Designing a minibinder against ribosomal protein eS6

The target is small ribosomal subunit protein eS6 from Nitrososphaerota: MPAFQLVLSDPKTRKAVKLEVKDPKSSFLLGLKVGDVVDASPLGINCKFQVTGGSDRAGFPMRADVKGTGKKRAILTYGVGFRPADRSVRKRKLVRGNTITEEIYQVNAKLVEGELPASAPAEGGSPEGKGKDKK

The starting design is a helical minibinder of 91 residues: DELEELIRILKKEYPDIPEYITIPSYNRIKSFYNEGYKDYSEEEVRELKEDVVEDQLEQMMLDFGDLDEKEVKRELESFVNEIIEWVRARQ

In silico complex, binder last:
């Protein structure tokens, strides 16, 4: 089962936290598309976020305007992921589709409602952390 | 390990560029040099840099908004150059 690096950004404070989302919670992210706004309660986070992007292990970014999964060669115009000095320039570039799959490594999202979880990097999937310390 | 050290260095030099930008930038550059292509032209490296800079600039603009695009692009160009040099030195 996949593990994702979920990055939640707060545009007001310009801070971000990174959370590792492992099985079984990782299935919540599968199939989401860039632009989707979701309630993060299934991840144990009291917020809503919008998926803004993501990247695979080789660093290729997802694009909202490319439907589907996997890598595709797309003709890019000025906009997300392609901002040439001459706005009339078009380029054929290898990008990823807008849908989160097991091939994605990092998922980027920004807060829409609520607050970032504690800034300390915490391992996900620890529902019983009350009062018990590790050595 | 190698990535964690790079993140630490870049946080000092580029405090306004968040860690989540470093990771995909490094992965793209590392993947480029690991694909077994040994004869990289300066043009190919320039295209790699431009692609990574444009990708990360767009991600930051989406996530934070109200950024000075020209200033952030200049910072990212320097930032990505440093990652390229880091990876090259370890080939």
């Amino acid at each position: 089962m996949p593990a994702f690096q979920l990055v939640l950004s707060d545009p007001k404070t310009r801070k971000a936290v990174k959370l590792e989302v492992k099985d079984p919670k990782s299935s919540f992210l599968l199939g989401l598309k860039v632009g989707d706004v979701v309630d993060a309660s299934p991840l144990g986070i009291n917020c809503k976020f919008q998926v803004t992007g993501g990247s695979d292990r080789a660093g290729f970014p997802m694009r909202a305007d490319v439907k589907g999964t996997g890598k595709k060669r797309a003709i890019l115009t000025y906009g997300v992921g392609f901002r040439p000095a001459d706005r009339s320039v078009r380029k054929r570039k290898l990008v990823r589709g807008n849908t989160i799959t097991e091939e994605i490594y990092q998922v980027n999202a920004k807060l829409v409602e609520g607050e970032l979880p504690a800034s300390a990097p915490a391992e996900g999937g620890s529902p019983e952390g009350k009062g018990k310390d590790k050595k | 390990d190698e990535l964690e050290e790079l993140i630490r260095i870049l946080k000092k030099e580029y405090p306004d560029i968040p860690e989540y930008i470093t990771i995909p930038s490094y992965n793209r550059i590392k993947s480029f040099y690991n694909e077994g292509y040994k004869d990289y032209s300066e043009e190919e490296v320039r295209e790699l840099k431009e692609d990574v800079v444009e990708d990360q600039l767009e991600q930051m603009m989406l996530d934070f908004g109200d950024l000075d695009e020209k200033e952030v692009k200049r910072e990212l160009e320097s930032f990505v150059n440093e990652i390229i040099e880091w990876v090259r030195a370890r080939q």

The site spans several strands and loops of the target. It offers nonpolar surface at V7, A16, F60 and P61, polar groups at T52, S55, Q106 and N108, and positive charges at R14, K18, R83, K91 and K93. The binder approaches with helices 2 and 3, the following loop and part of helix 4.

All structures and binding outcomes here come from computation, not measurement. Each round mutates the reference, meaning the best design so far, and is judged against it. Mutated positions always belong to the binder.

1. Could E to D at position 54, L to Y at position 62 and K to E at position 73 boost affinity for the target? Result: No, predicted binding is far weaker. In helix 3, the shorter D54 no longer brushes target R83, and Y62 rests on target T52, whereas L62 made a backbone hydrogen bond to target K110. E73, in helix 4, also leaves R83. The bulky tyrosine may fit poorly, but no mutation is isolated.

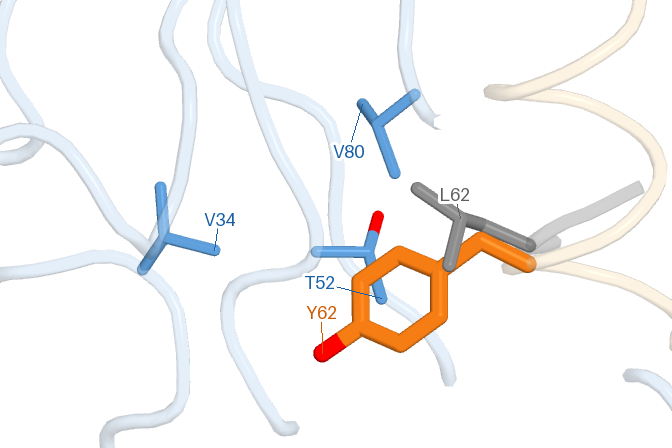
L to Y at position 62 near target V34, T52 and V80, with the old side chain gray, the new one orange and target residues blue. Only one of the repeated predictions is pictured each time, with dashes for its possible hydrogen bonds; a bond that most other predictions lack is treated as absent in the text.

2. Does the variant with Y to H at position 20, D to Y at position 51 and Q to L at position 59 bind more tightly than the reference? Result: No, modelled binding is far weaker. In helix 2, position 20 moves from target V7 and A16 to S9 and R14. In helix 3, Y51 trades a salt bridge with target K91 for packing on F60 and P61, while L59 cannot keep glutamine's hydrogen bonds to target T52 and N108. The pose shifts, and the new packing apparently fails to compensate.

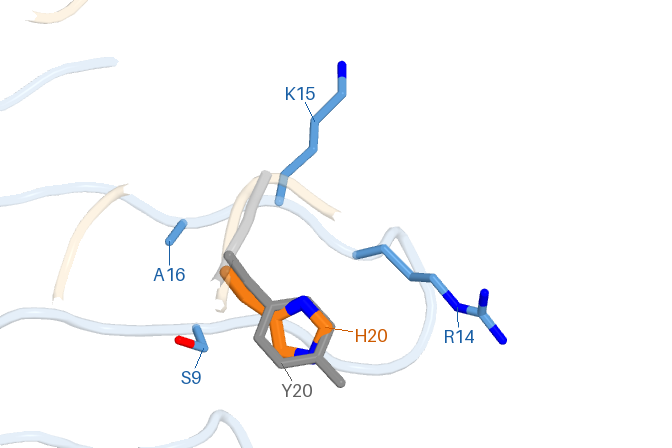
Y to H at position 20 near target S9, R14, K15 and A16, with the old binder laid onto the new pose.

3. Does P to N at position 24 weaken the interaction? Result: Yes, it is predicted to weaken. Proline only grazes the target from helix 2, and asparagine adds a hydrogen bond to target Q106. However, binder E19 loses its salt bridge to target K18, Y20 its backbone hydrogen bond to Q106, and N27 its packing on target A58. Here, the local gain seems to cost more nearby.

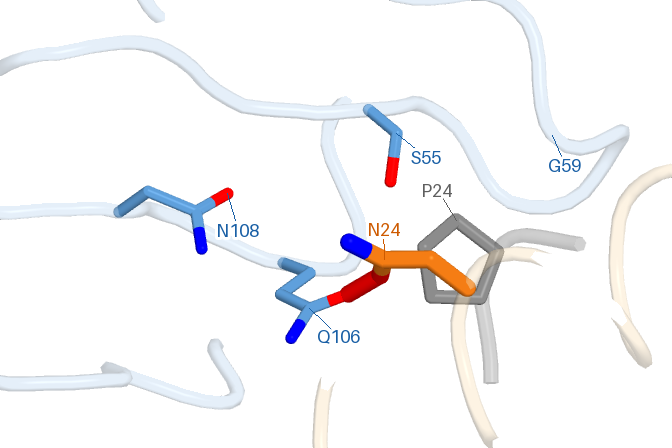
P to N at position 24 near target S55, G59, Q106 and N108.

4. Would P to N at position 24, S to A at position 25 and E to Y at position 69 help or hurt? Result: Help, the prediction says, and this becomes the reference. N24 now hydrogen-bonds to both target S55 and Q106, and binder E19 keeps its salt bridge. A25 makes no lasting contact, though alanine generally favors a helix. Y69, in helix 4, gives up a salt bridge and only skims target R83. Since N24 alone hurts, one or both companions must matter.

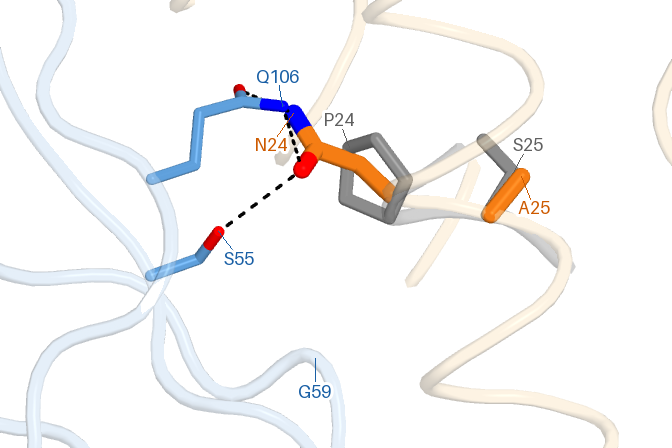
P to N at position 24 and S to A at position 25 near target S55, G59 and Q106.

5. Could L to F at position 67 boost affinity? Result: No, binding likely stays level, so the reference stands. This loop leucine lies against target R14, which phenylalanine only brushes. The contact appears to tolerate some loosening.

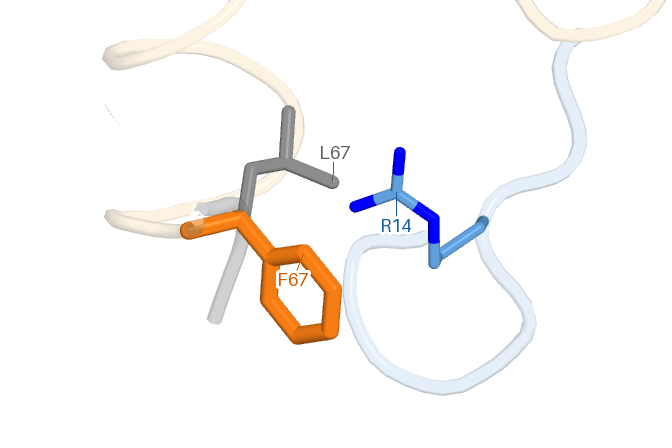
L to F at position 67 beside target R14.

6. Does combining Y to R at position 20, I to L at position 23, E to I at position 58 and L to K at position 67 give tighter binding? Result: No, predicted binding is far weaker. The variant has no reliable placement on the target. In the reference, Y20 covers target V7, A16 and Q106, L67 meets target R14, and I23 and E58 make only glancing contacts. Adding positive charges near target R14 and K18 could be repulsive, though any of the mutations may contribute.

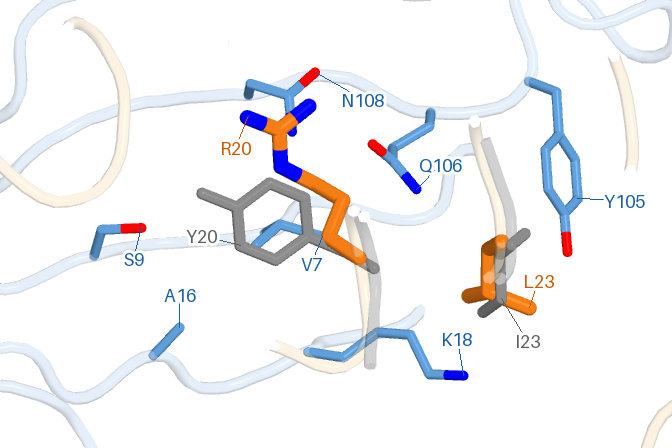
Y to R at position 20 and I to L at position 23, laid onto the earlier pose, near target V7, A16, K18 and Y105.

7. Do E to K at position 47, L to Y at position 62 and F to Y at position 64 weaken the interaction? Result: Yes, greatly, in the prediction. The model finds no dependable binding arrangement. All sit in helix 3, where E47 has no steady partner, L62 rests on target T52, and F64 on target S9 and R14. Larger, hydroxyl-bearing side chains may crowd these spots, an inference that also fits Y62 in round 1.

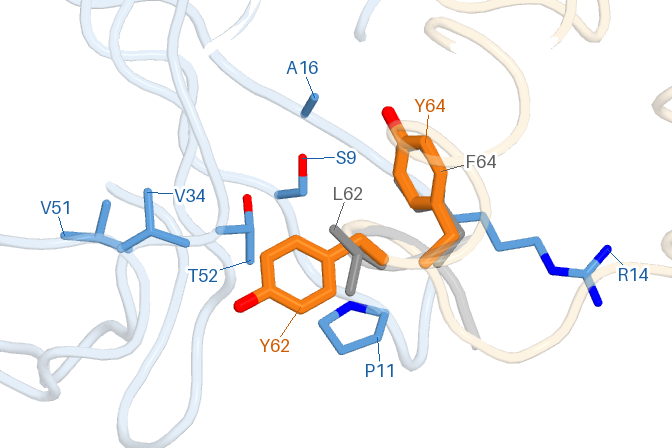
F to Y at position 64 and L to Y at position 62, laid onto the earlier pose, near target S9, R14 and T52.

8. Would E to F at position 19, E to M at position 54 and D to S at position 63 help or hurt? Result: Hurt, and the predicted loss is large. F19 exchanges a salt bridge with target K18 for packing across V7 and A16 through K18, and M54 settles on target R83. The shorter S63 loses aspartate's hydrogen bond to target T52, and binder Q59 lets go of T52 too. Added nonpolar contact seems a poor substitute for these polar pairings.

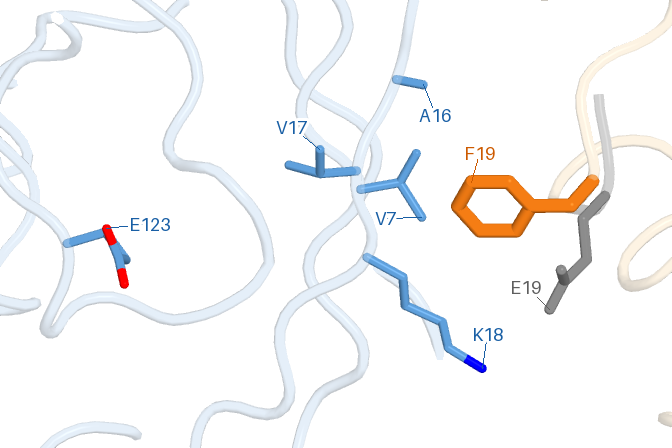
E to F at position 19 near target V7, A16, V17 and K18.

9. Could D to T at position 66 boost affinity? Result: No, computed binding is about level, and the mutation is not kept. Both loop residues hydrogen-bond to target R14 through the backbone, which may explain why the side chain matters little.

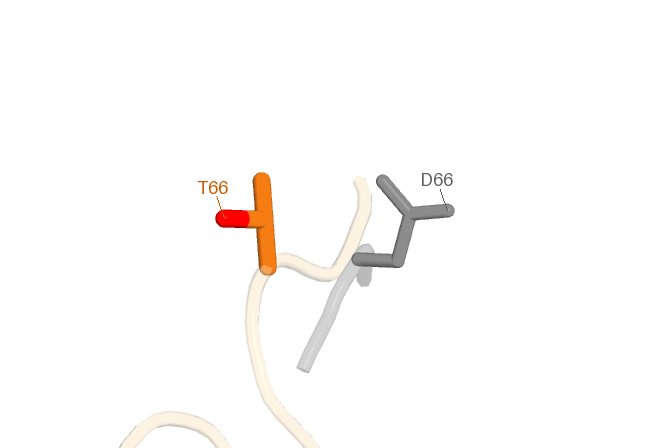
D to T at position 66, with the old binder laid onto the new pose and no target residue close enough to draw.

10. Does the variant with Y to K at position 20, N to M at position 27, E to K at position 47 and Q to I at position 59 bind more tightly? Result: No, it is expected to bind far more weakly. Its position on the target is uncertain. It removes both the ring over target V7 and A16 and the amide bonded to target T52, either of which could be costly. The replaced N27 and E47 have little or no target contact.

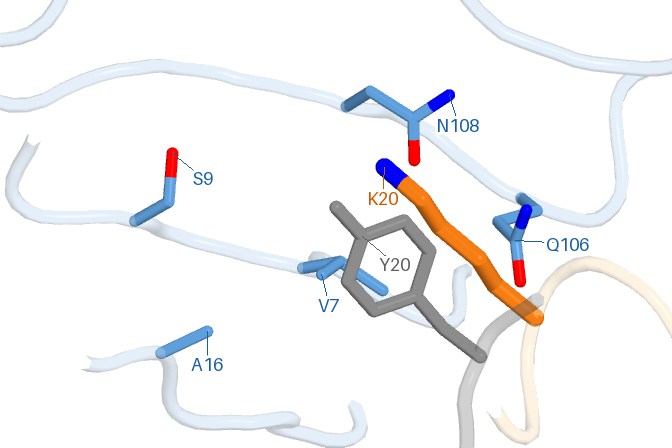
Y to K at position 20 near target V7, S9, A16, Q106 and N108.

11. Does Q to E at position 59 weaken the interaction? Result: Yes, the predicted weakening is large. No convincing pose remains. Q59 hydrogen-bonds to target T52 and lies against N108. Glutamate has nearly the same shape but is charged and cannot donate a hydrogen bond. Leucine and isoleucine cannot donate one either, so this spot probably needs the neutral amide.

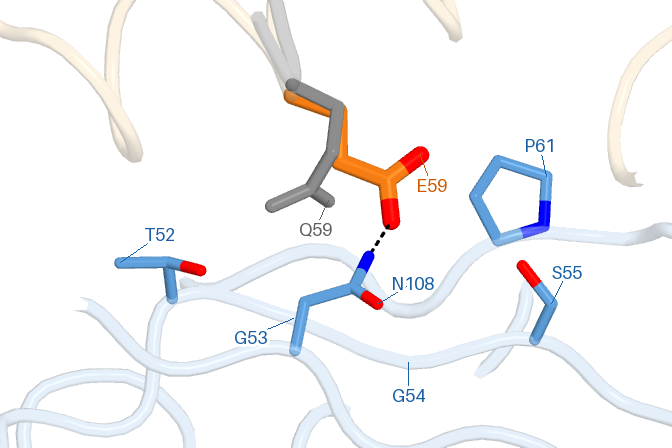
Q to E at position 59 near target T52, S55, P61 and N108.

12. Would D to S at position 39 help or hurt? Result: Help, by prediction, and this becomes the reference. The position lies in the loop between helices 2 and 3, and neither residue holds a target contact, so the interface does not explain the gain.

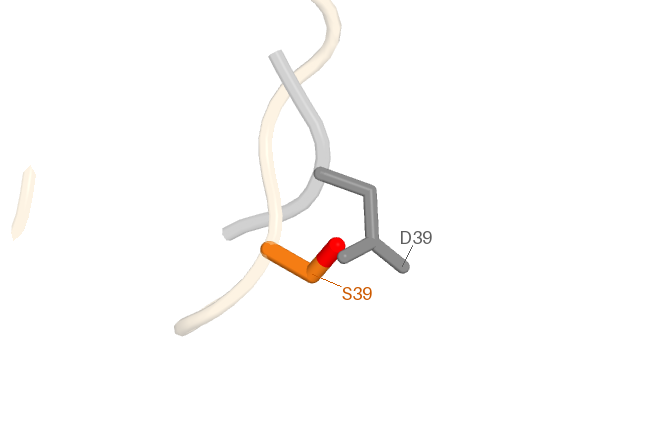
D to S at position 39, with no target residue close enough to draw.

13. Could R to D at position 28, E to R at position 54 and Q to L at position 59 boost affinity? Result: No, they likely reduce it sharply. The variant cannot be placed with confidence. In helix 2, the long R28 lies across target G59 and F60, a reach aspartate lacks. E54 only grazes target F82. Losing Q59 could be enough to explain the drop, given round 11.

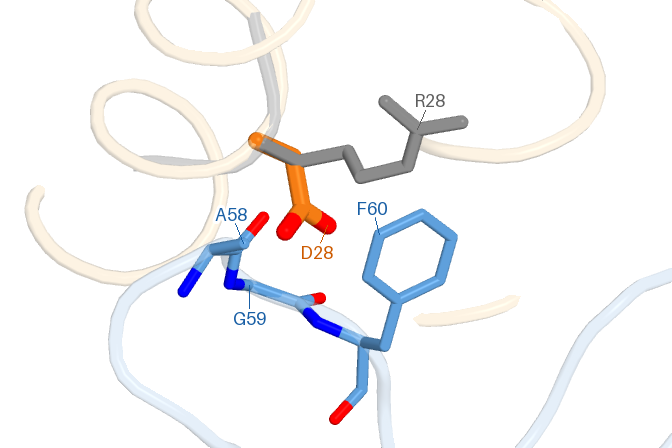
R to D at position 28, laid onto the earlier pose, near target A58, G59 and F60.

14. Does the variant with K to G at position 38 bind more tightly? Result: No, predicted binding is essentially unchanged, and the reference stays. Neither loop residue engages the target. Binder E50 loses a salt bridge with target K91, at no evident cost.

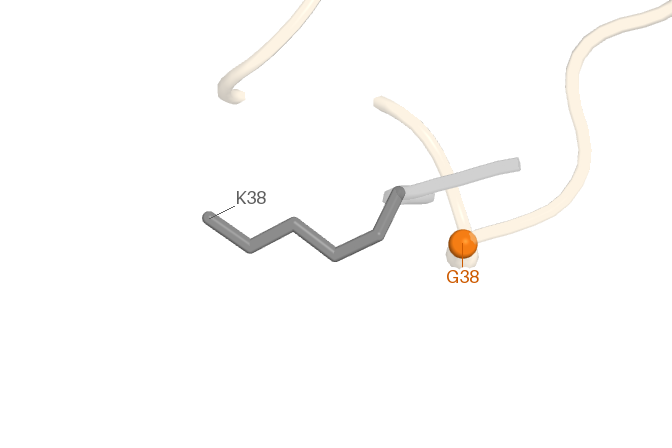
K to G at position 38, with no target residue close enough to draw.

15. Do Y to F at position 20, N to D at position 24 and L to N at position 67 weaken the interaction? Result: Yes, modelled binding falls steeply. F20 keeps target V7 and Q106 but loses A16, D24 retains the hydrogen bonds to target S55 and Q106, and N67 leaves target R14. The pose shifts, and binder E50 and D51 both release target K91. Modest substitutions can apparently unsettle distant contacts when combined.

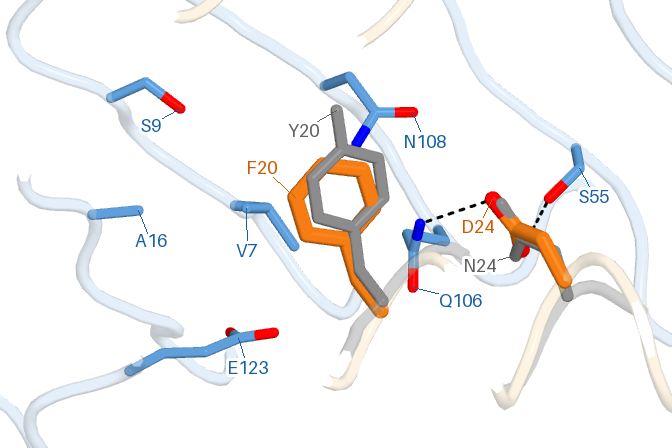
Y to F at position 20 and N to D at position 24 near target V7, A16, S55 and Q106.

16. Would S to P at position 31 help or hurt? Result: Hurt, according to the prediction. Serine sits against target A58, and proline loses that contact. Binder Y20 also slips off target A16, although D63 gains hydrogen bonds to target S9 and N108. Proline lacks a backbone NH and may distort helix 2.

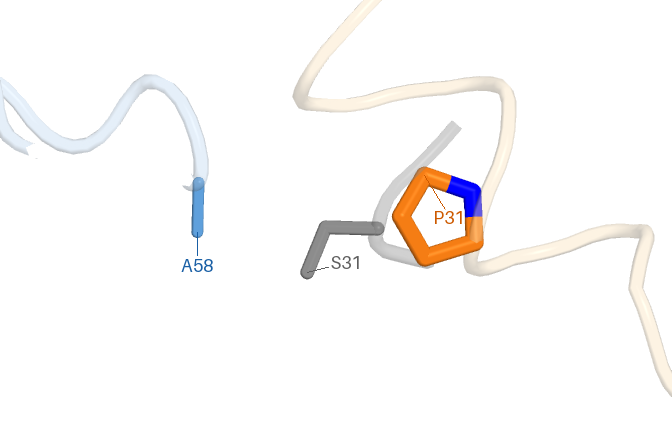
S to P at position 31 beside target A58.

17. Could Y to M at position 20, N to T at position 27 and L to N at position 62 boost affinity? Result: No, expected binding is far weaker. No trustworthy pose emerges. In the reference, N27 rests on target R57 and L62 brushes target T52 and K110. Flexible methionine may replace tyrosine poorly over target V7 and A16, but the blame cannot be divided.

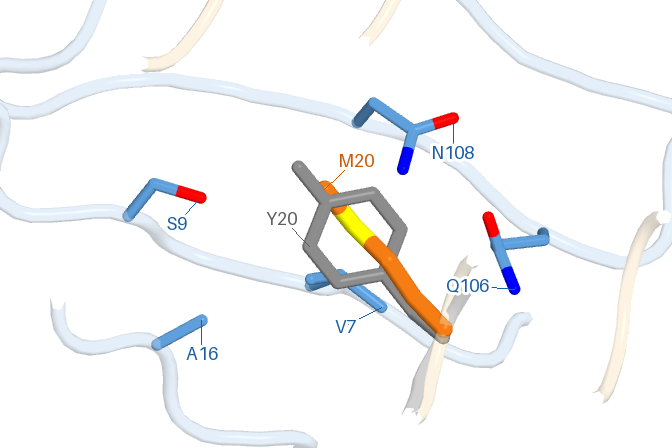
Y to M at position 20, laid onto the earlier pose, near target V7, A16 and Q106.

18. Does the variant with D to S at position 1, K to G at position 38, Y to P at position 40 and E to K at position 82 bind more tightly? Result: Yes, it is predicted to, and it becomes the reference. These positions, at the N-terminus, in the loop after helix 2 and in helix 4, have no steady target contact before or after. Glycine and proline might reshape the loop, but G38 alone is neutral and the contacts offer no explanation.

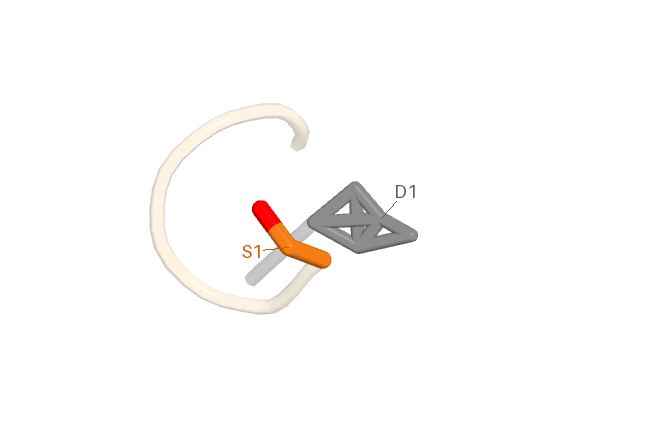
D to S at position 1, with no target residue close enough to draw.

The best design overall carries the mutations of rounds 4, 12 and 18: SELEELIRILKKEYPDIPEYITINAYNRIKSFYNEGYGSPSEEEVRELKEDVVEDQLEQMMLDFGDLDYKEVKRELESFVNKIIEWVRARQ

It is predicted to bind far better than the start, with a confidently modelled interface.

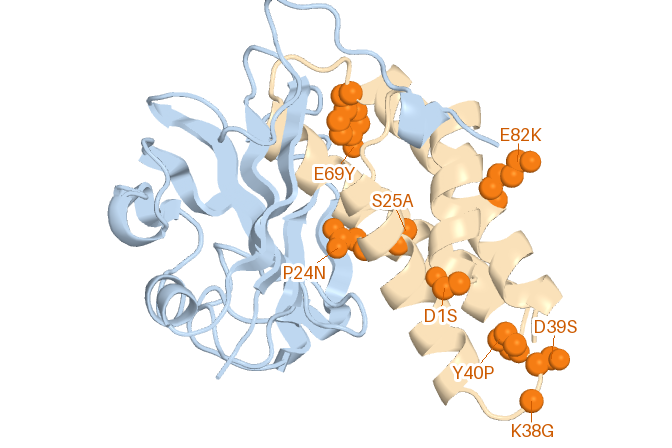
The final complex, with the target pale blue, the binder pale orange and side chains that differ from the start as orange spheres.

What does this target want from a binder? The predictions favor a neutral amide at binder position 59, against target T52 and N108, with D63 also bonding to T52. On helix 2, they favor tyrosine at 20 over target V7, A16 and Q106, although its replacements all come with other mutations. N24 pairs with target S55 and Q106, and is favored in the company of A25 and Y69. The long R28 covers target G59 and F60, and the small S31 meets A58.

Acidic side chains suit the target's positive charges in the final model: binder E19 pairs with K18, E50 and D51 with K91, E54 with R83, D55 with K93, E58 with R63, and D66 with R14. Binder F64 and L67 pack on target R14, and M61 and Y69 on target F82.

The predictions argue against glutamate at binder position 59 and proline at 31 and, less directly, against tyrosine at 62 or trading polar pairings for nonpolar bulk. They tolerate threonine at 66 and phenylalanine at 67, and they favor exploring positions outside the interface, such as the loop at 38 to 40.